# Varying a minibinder against Halomonas DndE

The target is DNA sulfur modification protein DndE from Halomonas.

Target sequence: MLTDRKFSLTKKTEDRLKRAKQASGQSINQLANENFFLSLEKNFKVRLENLERPTMGTIKLDKSTWLGECQVVVEVALKNLYPSASPDEAAILWALHVESGI

Starting minibinder: SLEEMYKILRKAIKNRNLPYPLKRFAKWLLIRLEALEEELEEDDEEDEELIEKFEDLVKMAEDAIEALEKIIEKIEKKQ

Predicted complex (target, then binder):
């Protein structure tokens, strides 16, 4: 379950997606969703015992704004992949999944 | 049942009103389920690791299908 607090992409991802937005016209949240699902297709998974907080970006949005109609499915995937993750850890894991899809 | 899950996932993939990321996710689940099921059928010996991977994926698919059905129901009500 993702946190109800606002959260951000990694700094690396935010910088990359701002440039991609300029090129494609897609919003940053659309690009984030595409990269999250790409991470699943690549079988990306973080080992929770090795979880390190990356440098986070500055754009902070709540989960409904980031995910839109994808929210329930994204939360299902994170819950099944990381059942012991806290809501705040899930937000970091989400950001790392998006980063892996870049 | 597994057959029922496949039917729901295939229906989701073909739904023109379902957002593309959700169709991509449904397709990914279907492909993964079919691949692991085929591996289980080809291996006459029970592989505990493979069985566990398949059961974990089935559990994720069950949760995802519940979510997808609610989304599809909302879309169909708007029509």
């Amino acid at each position: 379950m993702l946190t109800d607090r606002k959260f951000s992409l990694t700094k690396k991802t935010e910088d990359r997606l701002k440039r991609a937005k300029q090129a494609s016209g897609q919003s940053i949240n659309q690009l984030a969703n595409e990269n999250f699902f790409l991470s699943l297709e690549k079988n990306f998974k973080v080992r929770l015992e090795n979880l390190e907080r990356p440098t986070m970006g500055t754009i902070k949005l709540d989960k409904s704004t980031w995910l839109g109609e994808c929210q329930v499915v994204v939360e299902v995937a994170l819950k099944n992949l990381y059942p012991s993750a806290s809501p705040d850890e899930a937000a970091i894991l989400w950001a790392l999944h998006v980063e892996s899809g870049i | 049942s597994l057959e029922e899950m496949y039917k729901i996932l295939r229906k989701a993939i073909k739904n023109r009103n379902l957002p593309y990321p959700l169709k991509r996710f449904a397709k990914w689940l279907l492909i993964r389920l079919e691949a692991l099921e085929e591996e289980l059928e080809e291996d006459d010996e029970e592989d505990e690791e493979l069985i566990e991977k398949f059961e974990d994926l089935v559990k994720m698919a069950e949760d995802a299908i519940e979510a997808l059905e609610k989304i599809i129901e909302k879309i169909e009500k708007k029509q």

Every structure and binding outcome described here is a computational prediction, not a measurement.

## 1. Positions 21, 22 and 67

This variant changes the binder's proline 21 to valine, leucine 22 to phenylalanine and alanine 67 to serine, and is predicted to bind more weakly than the starting design. Originally, Pro21 and Leu22 in helix 2 together cover target Phe37, Cys70 and Val73, while Ala67 in helix 3 meets target Val72. Reshaping these nonpolar contacts may spoil the fit, but the variant has no reliable pose to confirm it.

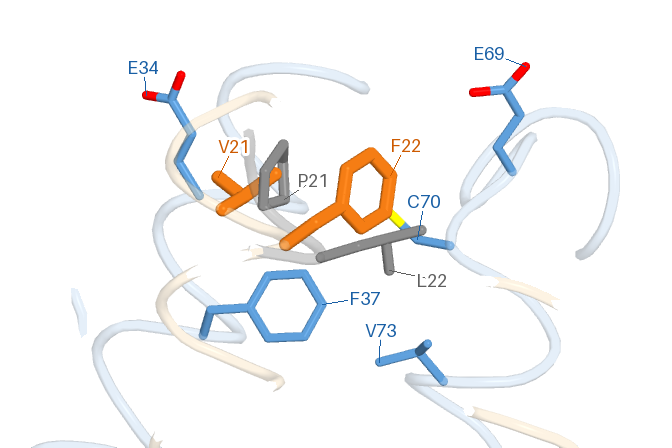
Binder replacements Leu22Phe and Pro21Val near target Phe37, Cys70 and Val73, with old side chains gray, new ones orange and target residues blue. Only one of the repeated predictions is pictured each time, with dashes for its possible hydrogen bonds; the description keeps to bonds found in a majority of the models.

## 2. Positions 16 and 35

Changing arginine 16 to lysine and alanine 35 to serine leaves predicted binding about the same. Neither position, in a loop and helix 2 respectively, holds a lasting target contact before or after. The starting design remains the running best.

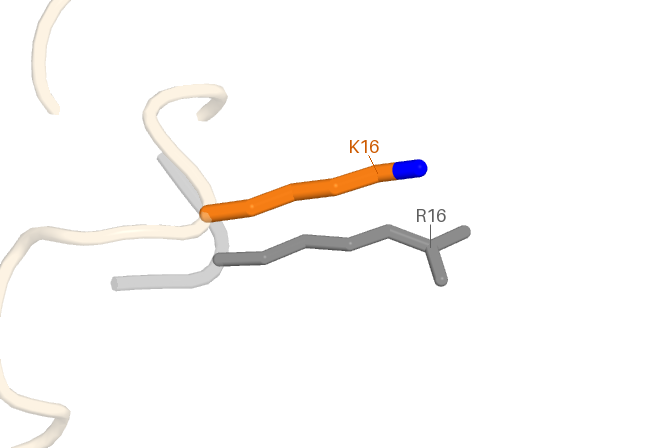
Binder Arg16Lys, with no target residue near enough to draw.

## 3. Positions 28, 63 and 68

With tryptophan 28 to leucine, aspartate 63 to threonine and leucine 68 to valine, the binder is predicted to bind much more weakly. In the running best, Trp28 of helix 2 lies against target Leu40 and Glu41 and hydrogen-bonds to the Leu40 backbone. From helix 3, Asp63 hydrogen-bonds to target Asn80 and Leu68 touches target Val73. The variant cannot be placed confidently, so the loss could come from any of these sites.

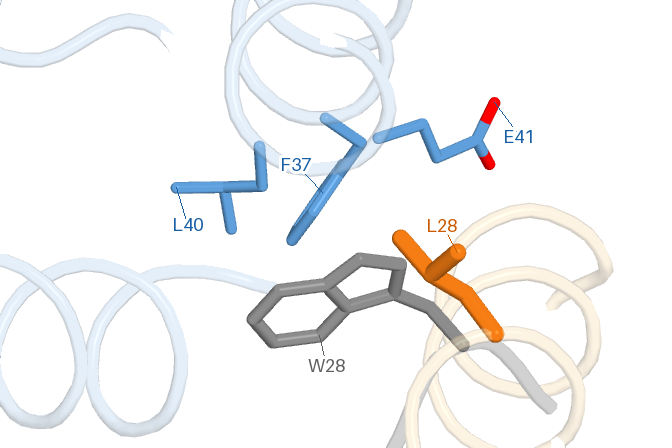
Binder Trp28Leu near target Phe37, Leu40 and Glu41, with the variant overlaid on the earlier pose.

## 4. Positions 19, 64 and 67

Proline 19 to leucine, alanine 64 to valine and alanine 67 to lysine give a variant predicted to bind far more weakly. The loop residue Pro19 only grazes target Glu69, while in helix 3 Ala64 brushes target Val76 and Ala67 rests on target Val72. Larger side chains may crowd these valines, though no dependable pose emerges.

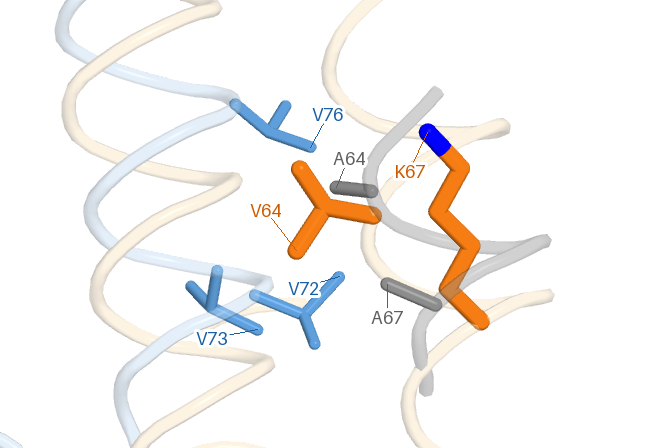
Binder Ala64Val and Ala67Lys near target Val72, Val73 and Val76, with the variant overlaid on the earlier pose.

## 5. Positions 21 and 59

Predicted binding is essentially unchanged by proline 21 to tyrosine and lysine 59 to leucine. Tyr21 keeps the contact with target Phe37 and trades target Cys70 for Glu34, while position 59 in helix 3 loses its faint touch on target Asn80. Gains elsewhere, including a salt bridge from binder Lys74 to target Glu69, seem to offset losses at target Val72 and Asn80. The variant is not kept.

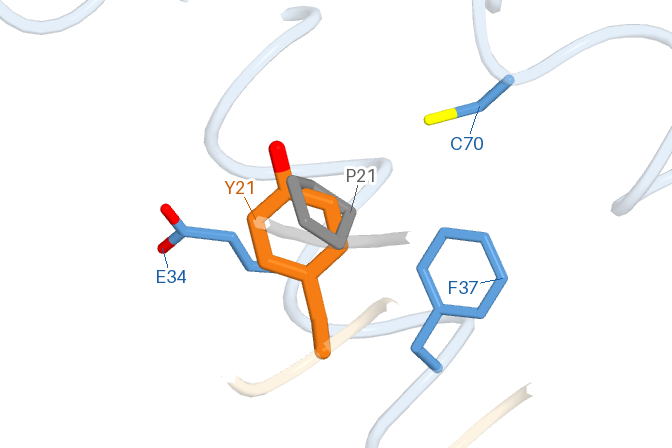
Binder Pro21Tyr beside target Glu34, Phe37 and Cys70.

## 6. Positions 24, 59 and 60

A variant with arginine 24 to glutamate, lysine 59 to glycine and methionine 60 to phenylalanine is predicted to bind much more weakly. Arg24 of helix 2 forms a salt bridge with target Glu41, which a glutamate would be expected to repel. In helix 3, glycine may loosen the fold, and a rigid ring may fit target Asn80 and Leu81 less well than the flexible Met60. With the pose uncertain, these remain inferences.

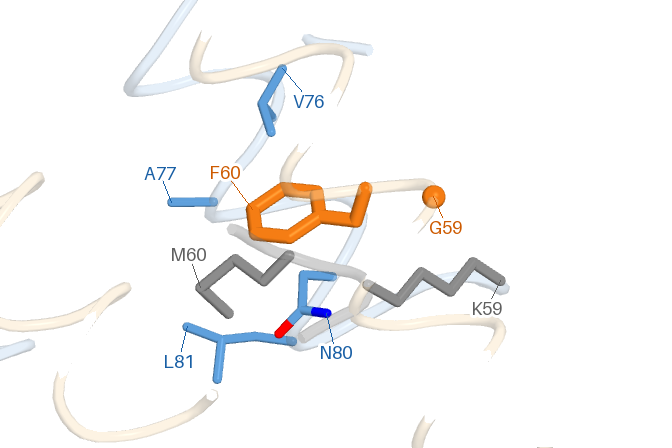
Binder Met60Phe and Lys59Gly near target Val76, Ala77, Asn80 and Leu81.

## 7. Positions 24, 25 and 64

Here the replacements are arginine 24 to tyrosine, phenylalanine 25 to tryptophan and alanine 64 to glutamine, and the variant is predicted to bind far more weakly. Tyrosine cannot form the salt bridge to target Glu41. Phe25 of helix 2 sits among target Phe37, Leu40 and Val73, where tryptophan may be too large, as glutamine may be beside target Val76. No trustworthy pose distinguishes these possibilities.

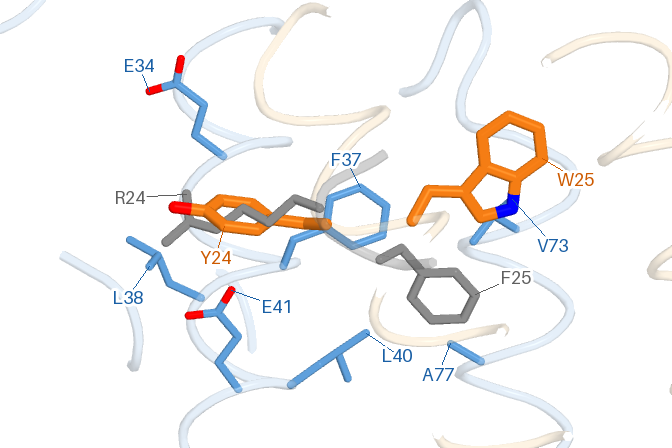
Binder Phe25Trp and Arg24Tyr near target Phe37, Leu40, Glu41 and Val73.

## 8. Positions 21 and 24

The binder is predicted to bind more weakly with proline 21 to leucine and arginine 24 to phenylalanine. Its placement becomes uncertain. Since position 21 tolerates tyrosine, suspicion leans toward the lost charge opposite target Glu41, although leucine could also disturb the packing on target Phe37 and Cys70.

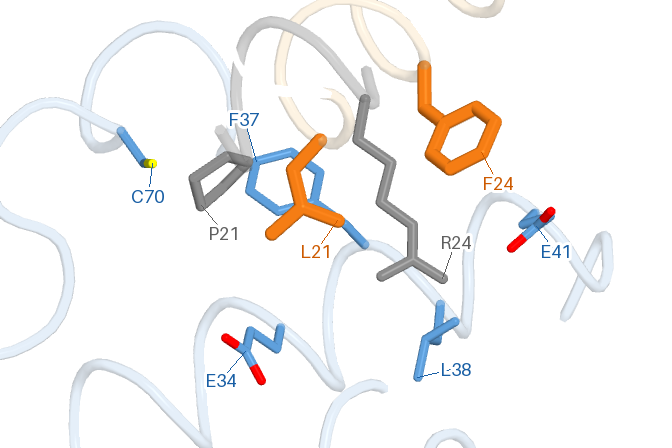
Binder Pro21Leu and Arg24Phe near target Phe37, Glu41 and Cys70.

## 9. Positions 24 and 67

Arginine 24 to asparagine and alanine 67 to glutamate yield a variant predicted to bind more weakly. Asparagine is polar but short and uncharged, probably a poor partner for target Glu41, and glutamate would put a charge beside nonpolar target Val72. Either could matter, and the variant's contacts cannot be established.

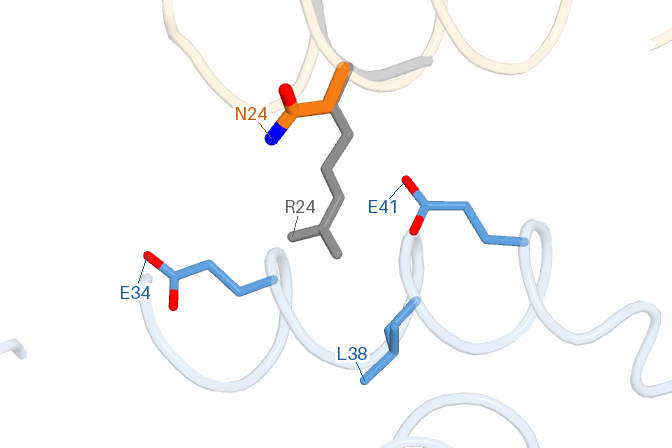
Binder Arg24Asn near target Glu34, Leu38 and Glu41, with the variant overlaid on the earlier pose.

## 10. Positions 25, 68 and 71

After phenylalanine 25 to tyrosine, leucine 68 to valine and isoleucine 71 to proline, the design is predicted to bind much more weakly. Tyrosine brings a hydroxyl to the nonpolar patch of target Phe37, Leu40 and Val73, and valine has less reach toward that same Val73. Ile71 scarcely meets target Glu69, but proline there could break helix 3. No convincing pose is found.

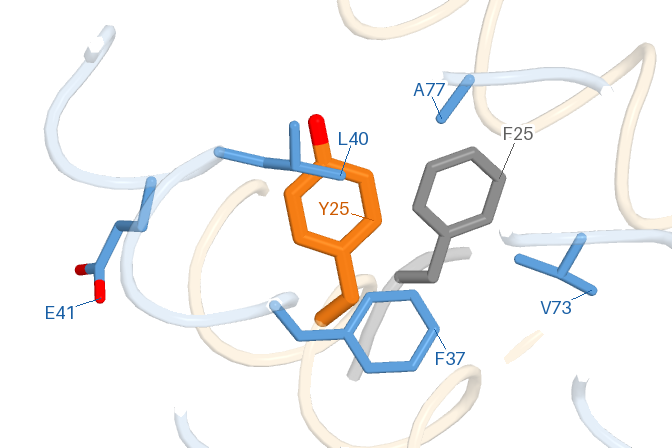
Binder Phe25Tyr among target Phe37, Leu40 and Val73.

## 11. Positions 28 and 38

With tryptophan 28 to phenylalanine and glutamate 38 to lysine, the variant is predicted to bind much more tightly and becomes the running best. Phe28 still lies against target Leu40 and Glu41 but lacks tryptophan's backbone hydrogen bond, while binder Arg32 gains one to the backbone of target Glu41. The smaller ring may let helix 2 settle better. Position 38 makes no stable target contact, yet its charge reversal could contribute indirectly.

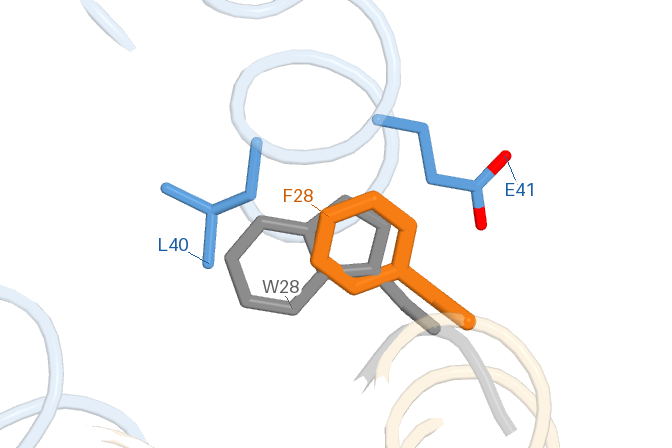
Binder Trp28Phe beside target Leu40 and Glu41.

## 12. Positions 4 and 22

Glutamate 4 to arginine and leucine 22 to valine produce a variant predicted to bind far more weakly than the new running best. Leu22 spans target Phe37, Cys70 and Val73, whereas the shorter valine misses Phe37. Binder Pro21 also loses target Cys70, and binder Met60 loses its backbone hydrogen bond to target Asn80. Position 4 in helix 1 stays clear of the target, so thinner packing is the likelier cause.

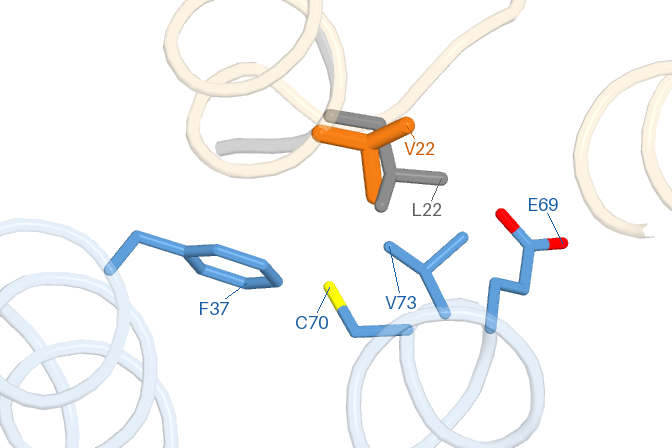
Binder Leu22Val near target Phe37, Cys70 and Val73.

## 13. Positions 17, 22 and 64

Combining asparagine 17 to leucine, leucine 22 to tyrosine and alanine 64 to glycine gives a binder predicted to bind more tightly, and it takes over as the running best. Tyr22 keeps target Val73 and exchanges Phe37 and Cys70 for Val72. Binder Arg24 now touches target Phe37 and gains a salt bridge to target Glu34, although binder Phe25 leaves Phe37. Gly64 still only skims target Val76, and loop position 17 remains out of contact. The interface appears to reseat favorably, but no replacement can be credited alone.

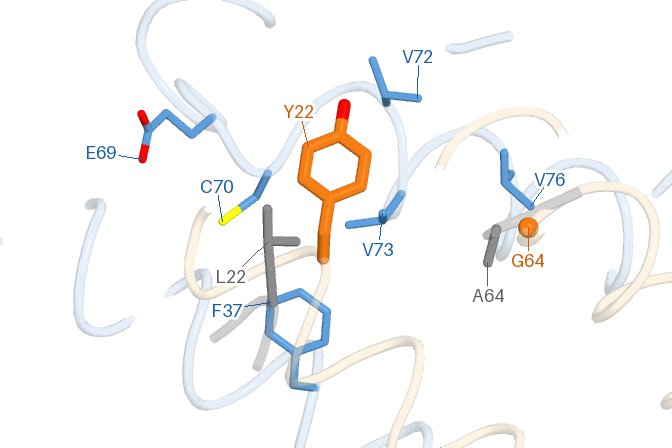
Binder Leu22Tyr and Ala64Gly near target Val72, Val73 and Val76.

## 14. Positions 4, 23 and 71

This variant carries glutamate 4 to arginine, lysine 23 to arginine and isoleucine 71 to glutamine, and is predicted to bind more weakly. Of the three new residues, only Gln71 approaches the target, grazing its Glu69, yet the pose shifts. Binder Tyr20 and Tyr22 gain hydrogen bonds to target Glu41 and the Glu69 backbone respectively. These apparently fail to compensate as Tyr22 leaves target Val72 and binder Arg24 loses its bridge to target Glu34.

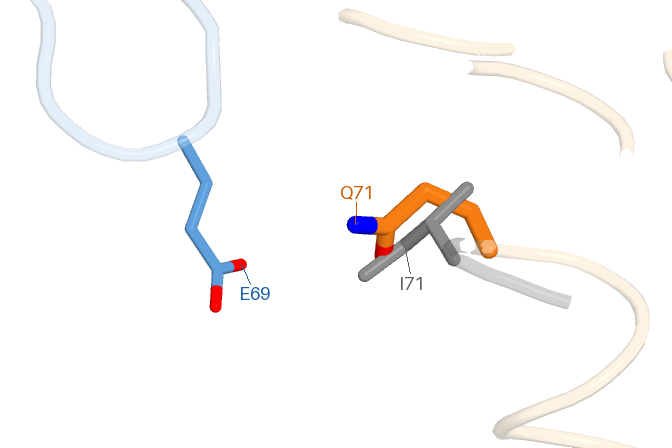
Binder Ile71Gln near target Glu69, with the old binder overlaid on the new pose.

## 15. Positions 22, 39 and 54

The design is predicted to bind much more weakly with tyrosine 22 to valine, glutamate 39 to glutamine and phenylalanine 54 to tyrosine. Val22 meets only target Cys70, abandoning target Val72 and Val73, and the salt bridge from binder Arg24 to target Glu34 disappears. Positions 39 and 54, in helices 2 and 3, make no lasting target contact. As in variant 12, valine seems too small for position 22.

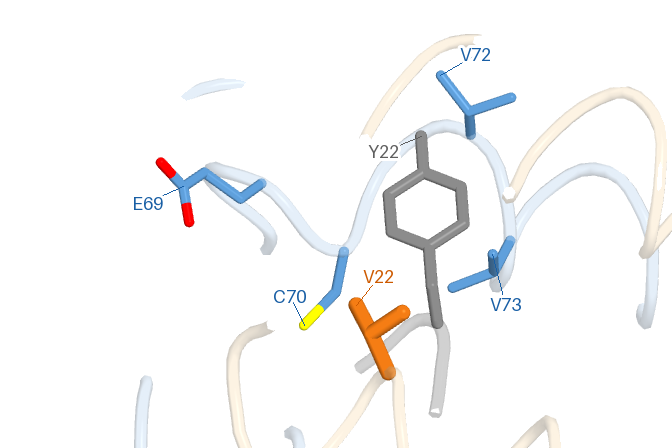
Binder Tyr22Val near target Cys70, Val72 and Val73.

## 16. Positions 6 and 29

Changing tyrosine 6 to lysine and leucine 29 to tyrosine gives a variant predicted to bind far more weakly. Neither original residue, in helices 1 and 2 respectively, steadily touches the target, so contacts do not explain the result. The variant has no reliable pose, perhaps because the binder's own packing is disturbed.

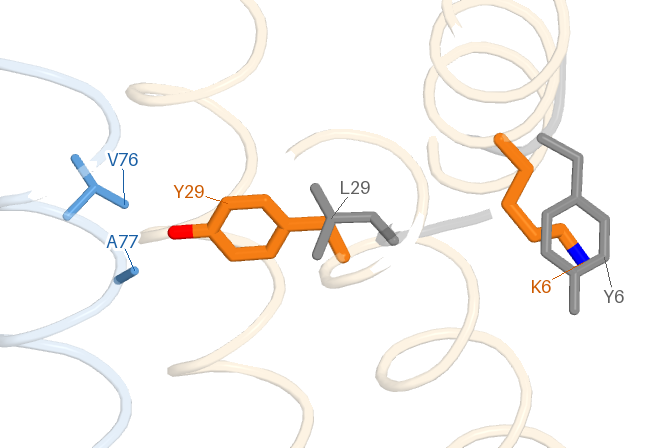
Binder Leu29Tyr and Tyr6Lys, with target Val76 and Ala77.

## 17. Positions 11, 23 and 27

With lysine 11 to arginine, lysine 23 to arginine and lysine 27 to arginine, the variant is predicted to bind more tightly and becomes the running best. These positions in helices 1 and 2 keep their charge and make no persistent target contact, before or after. The contacts leave the gain unexplained.

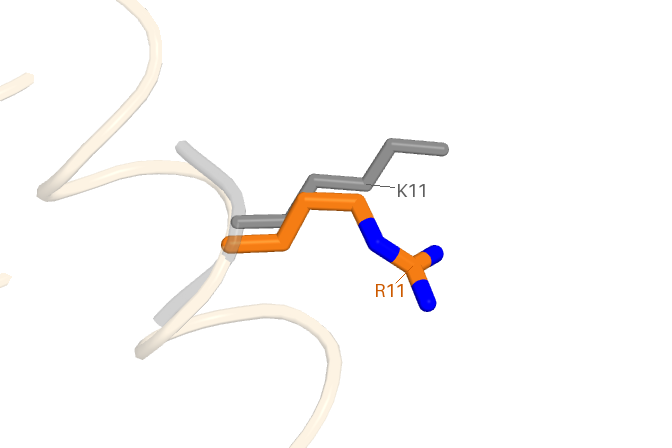
Binder Lys11Arg, with no target residue near enough to draw.

## What the predictions favor against DndE

The best design overall carries the replacements of variants 11, 13 and 17. It has a confidently modelled interface and is predicted to bind much more tightly than the start.

Final minibinder: SLEEMYKILRRAIKNRLLPYPYRRFARFLLIRLEALEKELEEDDEEDEELIEKFEDLVKMAEDGIEALEKIIEKIEKKQ

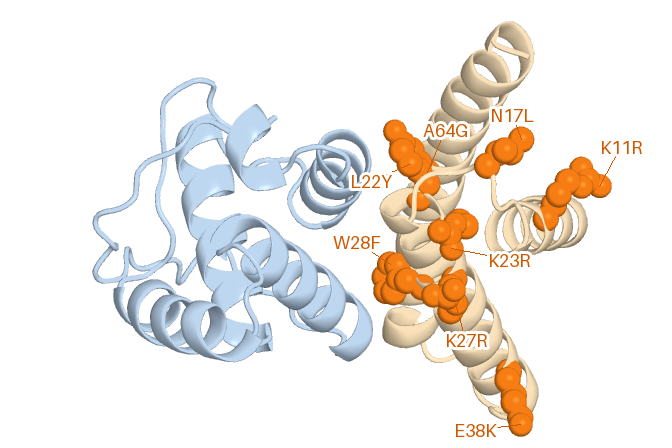
The final complex, with the target pale blue, the binder pale orange and side chains that differ from the start as orange spheres.

The predictions favor a nonpolar face on binder helix 2, set against the target's helices. Pro21 meets target Phe37, Glu69 and Cys70, Tyr22 covers target Val72 and Val73, and Phe25 lies on target Leu40, Val73, Val76 and Ala77. Phe28 continues this face over target Leu40 and Glu41.

Long, positively charged side chains suit the neighboring polar residues. Binder Arg24 bridges target Glu34 and Glu41, and binder Arg32 hydrogen-bonds to target Asn43 and the Glu41 backbone. From helix 3, the flexible Met60 nestles against target Ala77, Asn80 and Leu81, while the acidic Asp63 pairs with target Lys79 and Asn80.

The predictions argue against valine at binder position 22, removing the arginine at 24, enlarging the ring at 25, and bulkier or more polar residues at 64 and 67. Each warning rests on variants with several replacements, and even positions away from the target can change predicted binding.